Designing a nanobody against a BrnT family toxin

A leucine on an exposed strand is the landmark of this site: the binder's CDR3 hydrogen-bonds to its backbone and rests against its side chain. The target is a BrnT family toxin from Verrucomicrobiota, and the binder is a 126-residue nanobody. All structures and binding outcomes here are computed predictions, with nothing measured at the bench.

Target sequence: MEFDWINSPAGLGDLTPREVEETFEDPFSIRLLPELDDSSDARYFILGRAVSGKLLFTVFWTDGKRYRIIQSRVMTEAEAGFYERKNAELNN

Starting nanobody: QVQLVESGGGLVQAGDSLRLSCAASGRTFGIQNMAWFRQAPGKEREFVAAIRLIGGGAYYADSVRGRFTISKDNAKNTVNLRMNSLKSEDTAIYYCAALIVRISLSTGEISDTEYWGQGTQVTVSS

In silico complex, binder last:
Amino acid sequence: MEFDWINSPAGLGDLTPREVEETFEDPFSIRLLPELDDSSDARYFILGRAVSGKLLFTVFWTDGKRYRIIQSRVMTEAEAGFYERKNAELNN
Amino acid sequence: QVQLVESGGGLVQAGDSLRLSCAASGRTFGIQNMAWFRQAPGKEREFVAAIRLIGGGAYYADSVRGRFTISKDNAKNTVNLRMNSLKSEDTAIYYCAALIVRISLSTGEISDTEYWGQGTQVTVSS
Repeated sequence: MEFDWINSPAGLGDLTPREVEETFEDPFSIRLLPELDDSSDARYFILGRAVSGKLLFTVFWTDGKRYRIIQSRVMTEAEAGFYERKNAELNN
Repeated sequence: QVQLVESGGGLVQAGDSLRLSCAASGRTFGIQNMAWFRQAPGKEREFVAAIRLIGGGAYYADSVRGRFTISKDNAKNTVNLRMNSLKSEDTAIYYCAALIVRISLSTGEISDTEYWGQGTQVTVSS
């Protein structure tokens, strides 16, 4: 997994690139597609936990080898609830 | 859209091994996990095995644990089920399934969709 930070905007706020990268290594991370299933929205989304325990929502682009982070932030309460609930479902 | 195509089914004898494959195409990046289910005539469809595409965790029904192995090949967008020590009760149509989760940025609503293949027949004779 290779991240392209050269073209990534400063949409991380107080987050570090390492924290964001860690969420992609989270074995419980949840990848999301946009609701509209067409090329007009080429963004992907991930819900993941950093090593520190931070729960992050990240918007990114990827070609399968290189990942370009567009934005990352702490999950909302609703997003964190979904993360926990869906992981329980996926392990059934 | 995601499409799933199963292959590798056939007629074998008890004790034999068989390998099923499931090829996924379309928007496959968003697949959370893939699974195998089976359905014998006159019975309800039952879970066989599943694998998380992130992290690679694998899960098995008790009836197949130790005999079946699920694995993934992300480069080929395929999931395989190696079935060893086959028994007559393993006779069924085997279906591949995939789960995709979607989010609406306008509403924040999250939903999921299950995709299913058309199935491949496995018949185990004694």

Numbering runs sequentially along each chain, with no antibody scheme. Initially, CDR3 follows target L32 to E35, CDR1 covers target R31, Y44 and F60, and CDR2 reaches the helix bearing target N87, L90 and N91. Each design is built on, and compared with, the best so far, called the template.

Design 1 carries R102H/I103A/L105N in CDR3. R102 lies against target L33 and E35, I103 against target L32, F45 and F57, and L105 against target F45. The variant is predicted to bind less tightly than the template. It has no reliable pose from which to read contacts, but shrinking I103 and making L105 polar plausibly uncovers a hydrophobic patch.

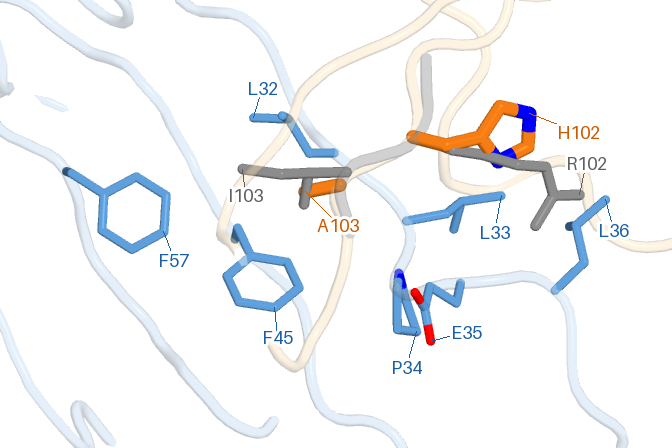
I103A and R102H near target L33, E35, F45 and F57, with old side chains gray, new ones orange and target residues blue. Here and below, any dashes link polar atoms that lie close in one sampled model; some don't hold up in repeat predictions, and the text doesn't count them.

Design 2 is G30A/I103Y/I110P. G30 only grazes target R31 and L33, I103 occupies the hydrophobic patch, and I110 meets target F82. Set against the template, this is a far stronger predicted binder, and it becomes the new template. A30 rests on target L33 and Y44, and P110 stays on F82. Y103 keeps the isoleucine's contacts and adds a hydrogen bond to target E79. Tyrosine seems suited to a greasy patch with an acidic rim, though no single mutation can be credited.

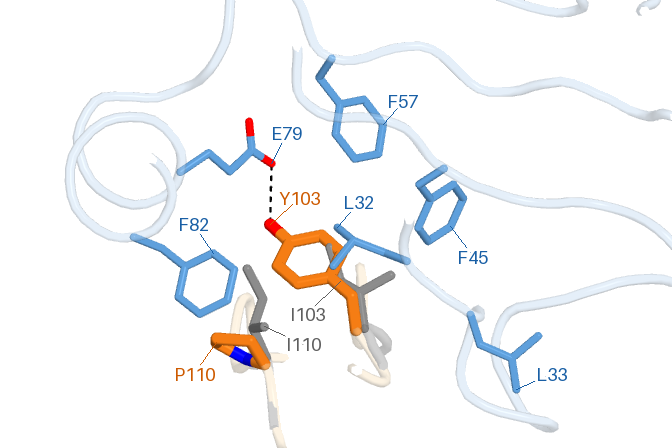
I103Y and I110P with target L32, F45, F57, E79 and F82.

Design 3 is Q32L/R102Y. Q32 hydrogen-bonds to the backbone of target R31, and R102 leans on target L33. On a quick look, the pair seems to help predicted binding, and both are carried forward. Binder L32 trades the hydrogen bond for packing against target I30, K86 and L90, while Y102 spans target L33 and E35. Burying more nonpolar surface is a likely explanation.

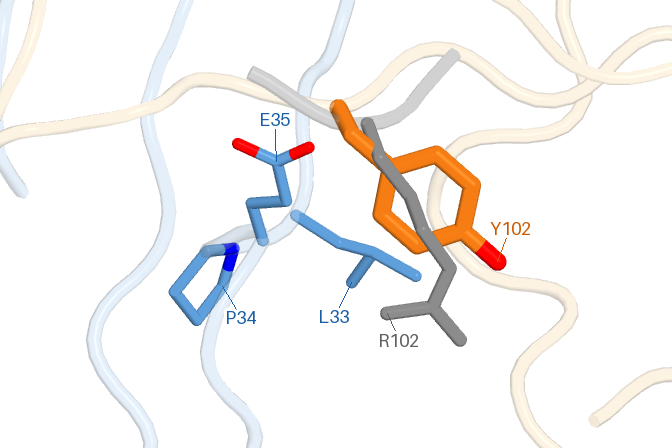
R102Y beside target L33, P34 and E35.

Design 4 is I54W/V101D. I54 touches target P27 and R31, while V101 sits among target I30, L32 and F82. Introducing these mutations sharply lowers the predicted affinity. W54 retains only R31. D101 forms a salt bridge with target K86 but stays among hydrophobic neighbours, where stripping water from a carboxylate probably costs more than the bridge returns. The tryptophan may contribute too.

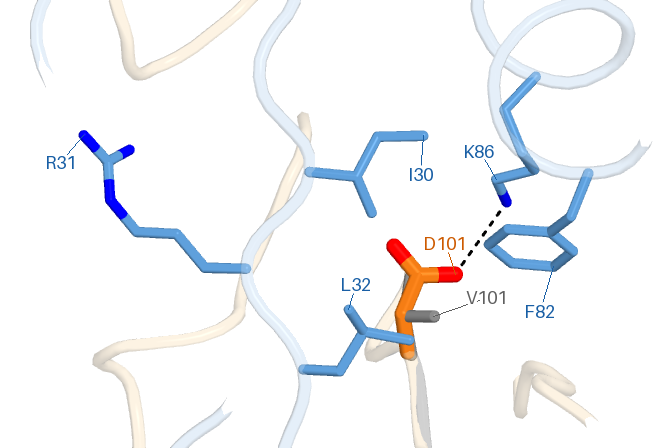
V101D among target I30, L32, F82 and K86.

Design 5 is Y59H/S104H. Y59 hydrogen-bonds to target N91 and the L90 backbone, and S104 to target E35. By the prediction, this variant should bind about as well as the template, which stays unchanged. H59 keeps the bond to L90 and touches target N92 instead of N91, and H104 keeps the bond to E35. Histidine apparently covers both polar roles.

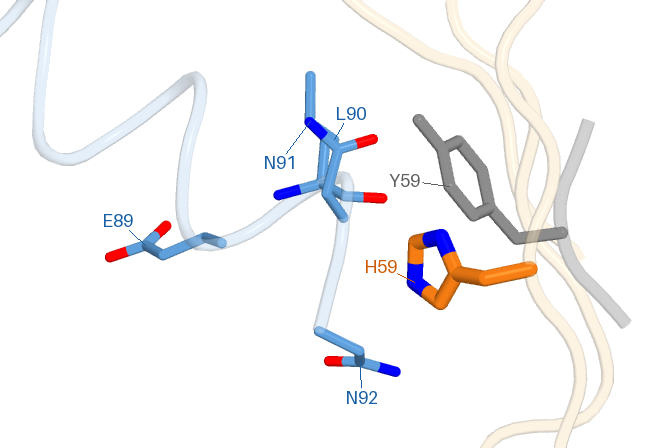
Y59H near target L90, N91 and N92.

Design 6 is R27G/R52T. R27 touches target L33 and pairs with target D37. R52 hydrogen-bonds to target N87 and the backbone of target P27, F28 and S29. Against the template, this is a much weaker predicted binder. Neither replacement holds a lasting contact. Threonine is presumably too short to link the target's loop and helix as arginine does, and the lost salt bridge may add to the cost.

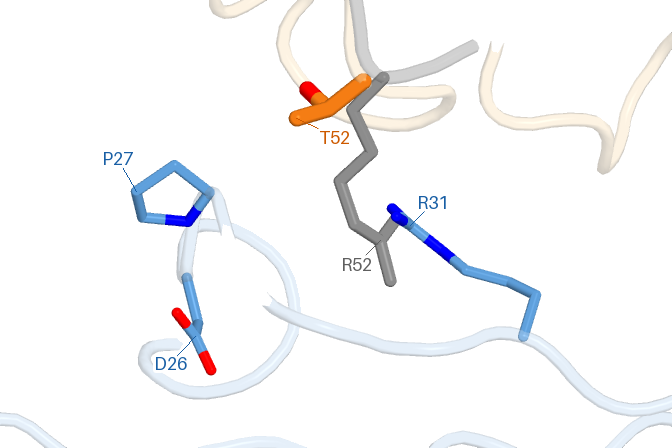
R52T near target D26, P27 and R31, with the old binder overlaid on the new pose.

Design 7 is A30W/I54Q/P110V. A30 lies along target R31 to L33, I54 meets target P27 and R31, and P110 meets target E79 and F82. At first pass, the set seems to hurt predicted binding. Q54 hydrogen-bonds to target D26, S29 and R31, and V110 touches target L32 and F82. W30 reaches target Y44 and F60, which binder F29 loses along with target T62, suggesting that the tryptophan displaces its own neighbour.

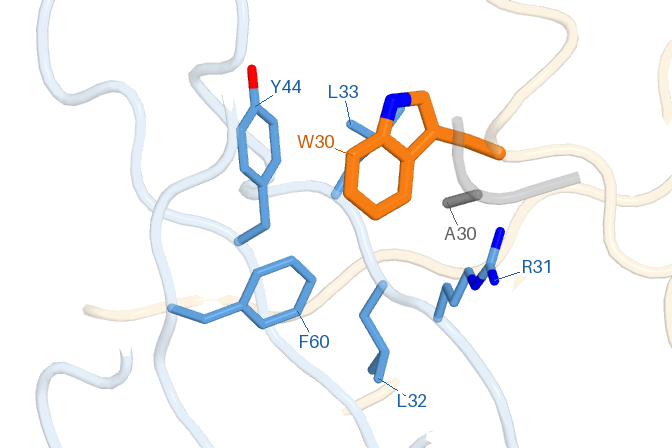
A30W with target R31, L33, Y44 and F60.

Design 8, A30G/Y102R/Y103I, restores three starting residues. A30 and Y102 both touch target L33, and Y103 fills the patch beside target E79. Introducing the reversions greatly lowers the predicted affinity, and no dependable pose emerges. The remaining mutations, Q32L and I110P, appear unable to sustain the interface by themselves.

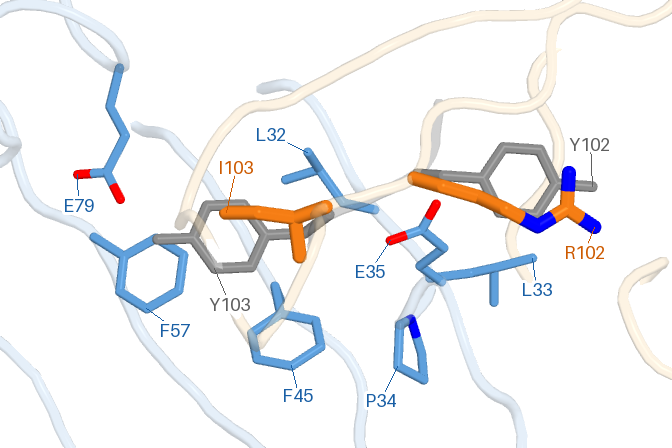
Y103I and Y102R with target L33, E35, F45, F57 and E79.

Design 9 is G55D/S104F/L105I. G55 skims target P27, S104 hydrogen-bonds to target E35, and L105 rests on target F45. The variant is expected to bind far less tightly than the template. I105 keeps F45, F104 touches E35 without a hydrogen bond, and D55 finds no stable partner. Binder R52 also loses its bonds to target P27 and F28, so disturbed polar contacts in both loops may be responsible.

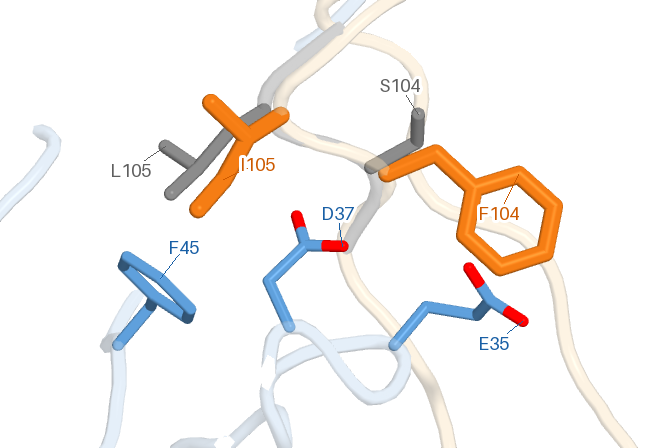
L105I and S104F near target E35, D37 and F45.

Design 10 is F29I/R52W/Y59V. F29 nestles among target R31, Y44, F60 and T62, R52 links the target's loop and helix, and Y59 holds target L90 and N91. Compared with the template, this is a far weaker modelled binder. The nanobody shifts, putting W52 on target I30 and L90 and V59 on target P27 and F28, while I29 disengages. Probably too many anchors go at once.

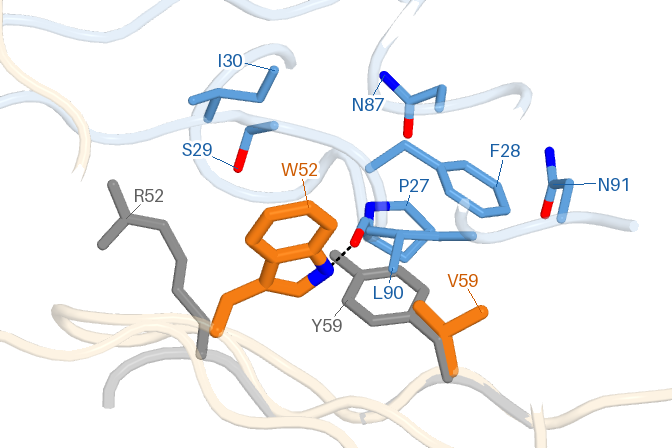
R52W and Y59V near target P27, F28, I30 and L90, with the old binder overlaid on the new pose.

Design 11 is V101P/Y103L/L105E. V101 contacts target I30, L32 and F82, Y103 bonds to target E79, and L105 touches target F45. A quick read of the prediction suggests little change in binding, and the template stays. P101 preserves the valine's contacts, including the backbone bond to target L33, presumably through its carbonyl. L103 keeps target F45 and F57 but loses target L32 and E79, while E105 meets target E35 and L36. Gains and losses may cancel.

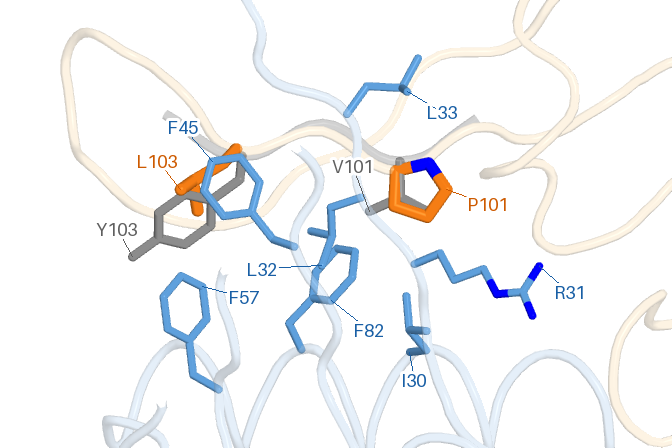
Y103L and V101P among target I30, L32, F45, F57 and F82.

Design 12 is A30T/Y59F. A30 sits against target R31 to L33, and Y59 hydrogen-bonds to target L90 and N91. Introducing the pair lowers the computed affinity considerably. T30 keeps the alanine's contacts and adds target Y44, but F59 no longer engages the target. Since histidine is tolerated there, the missing hydrogen-bond donor is a reasonable suspect, though the branched threonine could also carry a cost.

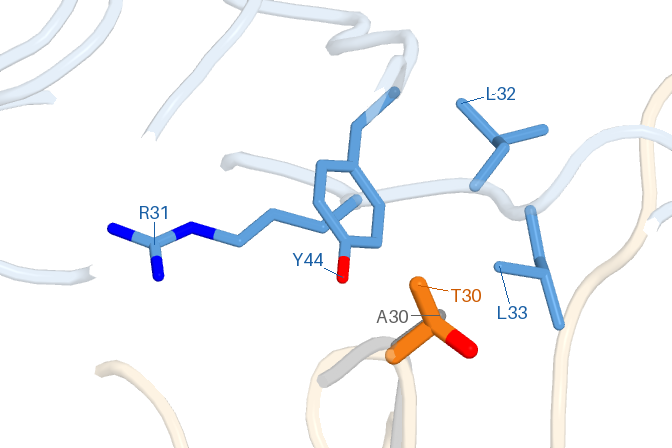
A30T beside target R31, L32, L33 and Y44.

Design 13 is F29V/R52Y/P110Y. F29 lies by target Y44 and F60, R52 grips the target backbone from P27 to S29, and P110 touches target E79 and F82. The variant is predicted to bind much less tightly than the template. The pose moves: V29 has no consistent contact, Y52 makes only a backbone bond to target R31, and Y110 lies on target L32 and F82. As in design 10, losing F29 and R52 together likely unseats the binder.

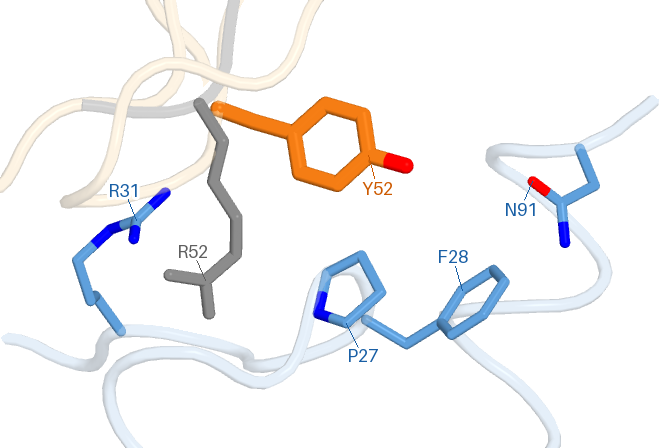
R52Y near target P27, F28, R31 and N91, with the old binder overlaid on the new pose.

Design 14 is V101P/S104N/L105E. V101 sits among target I30, L32 and F82, S104 bonds to target E35, and L105 touches target F45. Set against the template, this is a stronger predicted binder, and all three mutations are kept. P101 again preserves the packing, N104 touches E35 without the hydrogen bond, and E105 keeps F45 while forming a salt bridge with target R43. That charge pair may help. Design 11 shares two of these mutations, so the difference points to keeping Y103, gaining N104, or both.

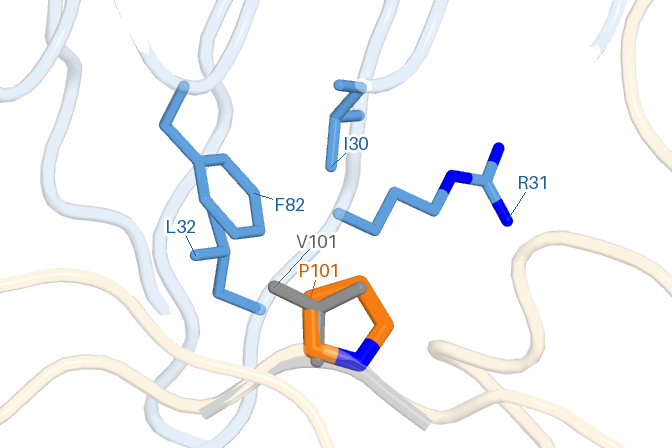
V101P with target I30, R31, L32 and F82.

Design 15 is Y59V/P110Y. Y59 holds target L90 and N91, and P110 rests on target F82. In short, the pair seems to hurt predicted binding badly. V59 scarcely reaches the helix. Y110 contacts target L32, L47 and F82 and hydrogen-bonds to target E79, but binder Y103 loses E79 and binder P101 loses F82. The new ring appears to compete with its neighbours, on top of the loss at position 59.

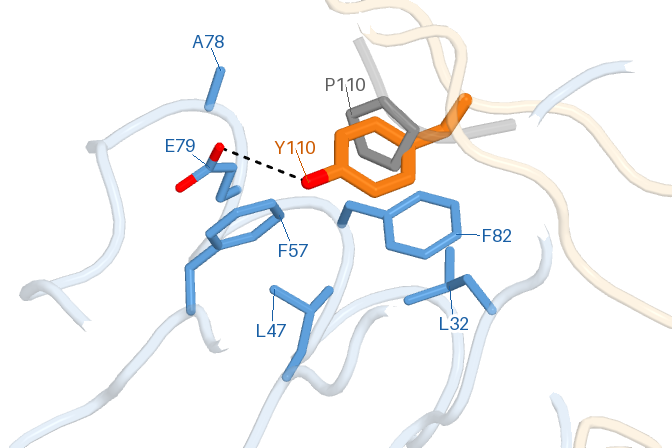
P110Y among target L32, L47, E79 and F82.

Design 16 is I54L/G55P. I54 touches target P27 and R31, and G55 brushes P27. Introducing these mutations lowers the predicted affinity. L54 exchanges R31 for target S29, and P55 remains marginal. Binder R52 loses its bond to P27, and binder L32 and N33 leave target L90, perhaps because proline constrains the CDR2 turn and alters how the binder sits.

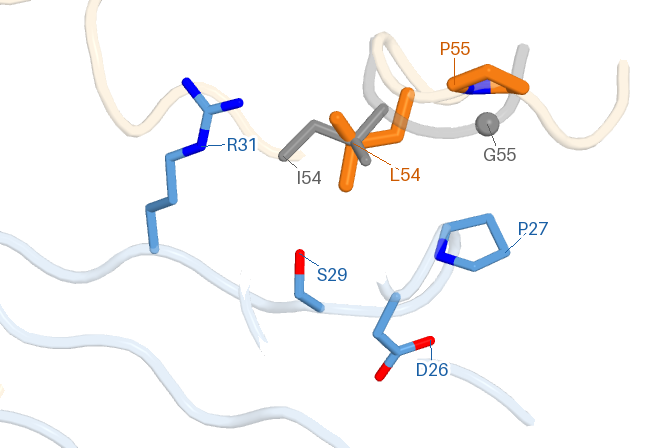
I54L and G55P near target D26, P27, S29 and R31.

Design 17 is Y103W/P110R. Y103 covers target L32, F45 and F57 and bonds to target E79, while P110 meets target F82. The variant is expected to bind far less tightly than the template. W103 keeps the packing without the E79 hydrogen bond, and R110 touches F82 as binder P101 loses it. Design 11 also lacks that hydrogen bond and holds level, so crowding by two larger residues may matter here as well.

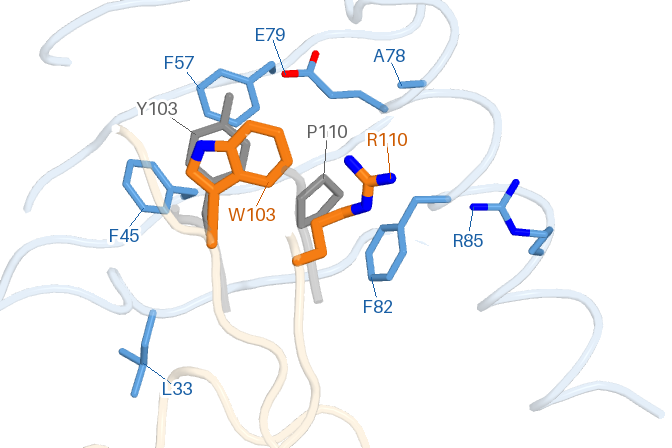
Y103W and P110R with target F45, F57, E79 and F82.

The best overall is design 14, which carries G30A/Q32L/V101P/R102Y/I103Y/S104N/L105E/I110P relative to the start. Its interface is modelled with confidence, and it is predicted to bind far better than the starting nanobody.

Final sequence: QVQLVESGGGLVQAGDSLRLSCAASGRTFAILNMAWFRQAPGKEREFVAAIRLIGGGAYYADSVRGRFTISKDNAKNTVNLRMNSLKSEDTAIYYCAALIPYYNESTGEPSDTEYWGQGTQVTVSS

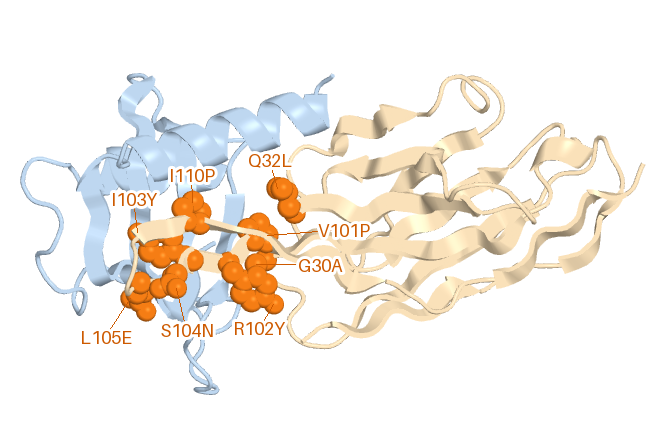
The final complex, with the target pale blue, the binder pale orange and side chains that differ from the start as orange spheres.

The predictions favor a CDR3 that pairs with the backbone of target L33 and E35 and covers the adjacent hydrophobic surface. That means a compact nonpolar residue, proline or valine, at binder position 101, and tyrosine at 103 to cover target F45 and F57 while reaching E79. The best combination also has tyrosine at 102, a polar residue at 104, glutamate at 105 near target R43, and proline at 110 against target F82.

In the binder's other loops, they favor F29 against target Y44 and F60, a small alanine at 30, and leucine at 32 by target I30 and L90. They also favor keeping R52 to link the target's loop and helix, the I54 and G55 turn, and a hydrogen-bonding ring, tyrosine or histidine, at 59.

Because the mutations come in groups, these preferences are inferences. With that caution, the predictions argue against a charge at binder position 101, bulky residues at 30 or 110, and giving up the ring at 29 or the hydrogen bonds at 52 and 59. A new contact seems worth little on this target when it is taken from a neighbouring binder residue.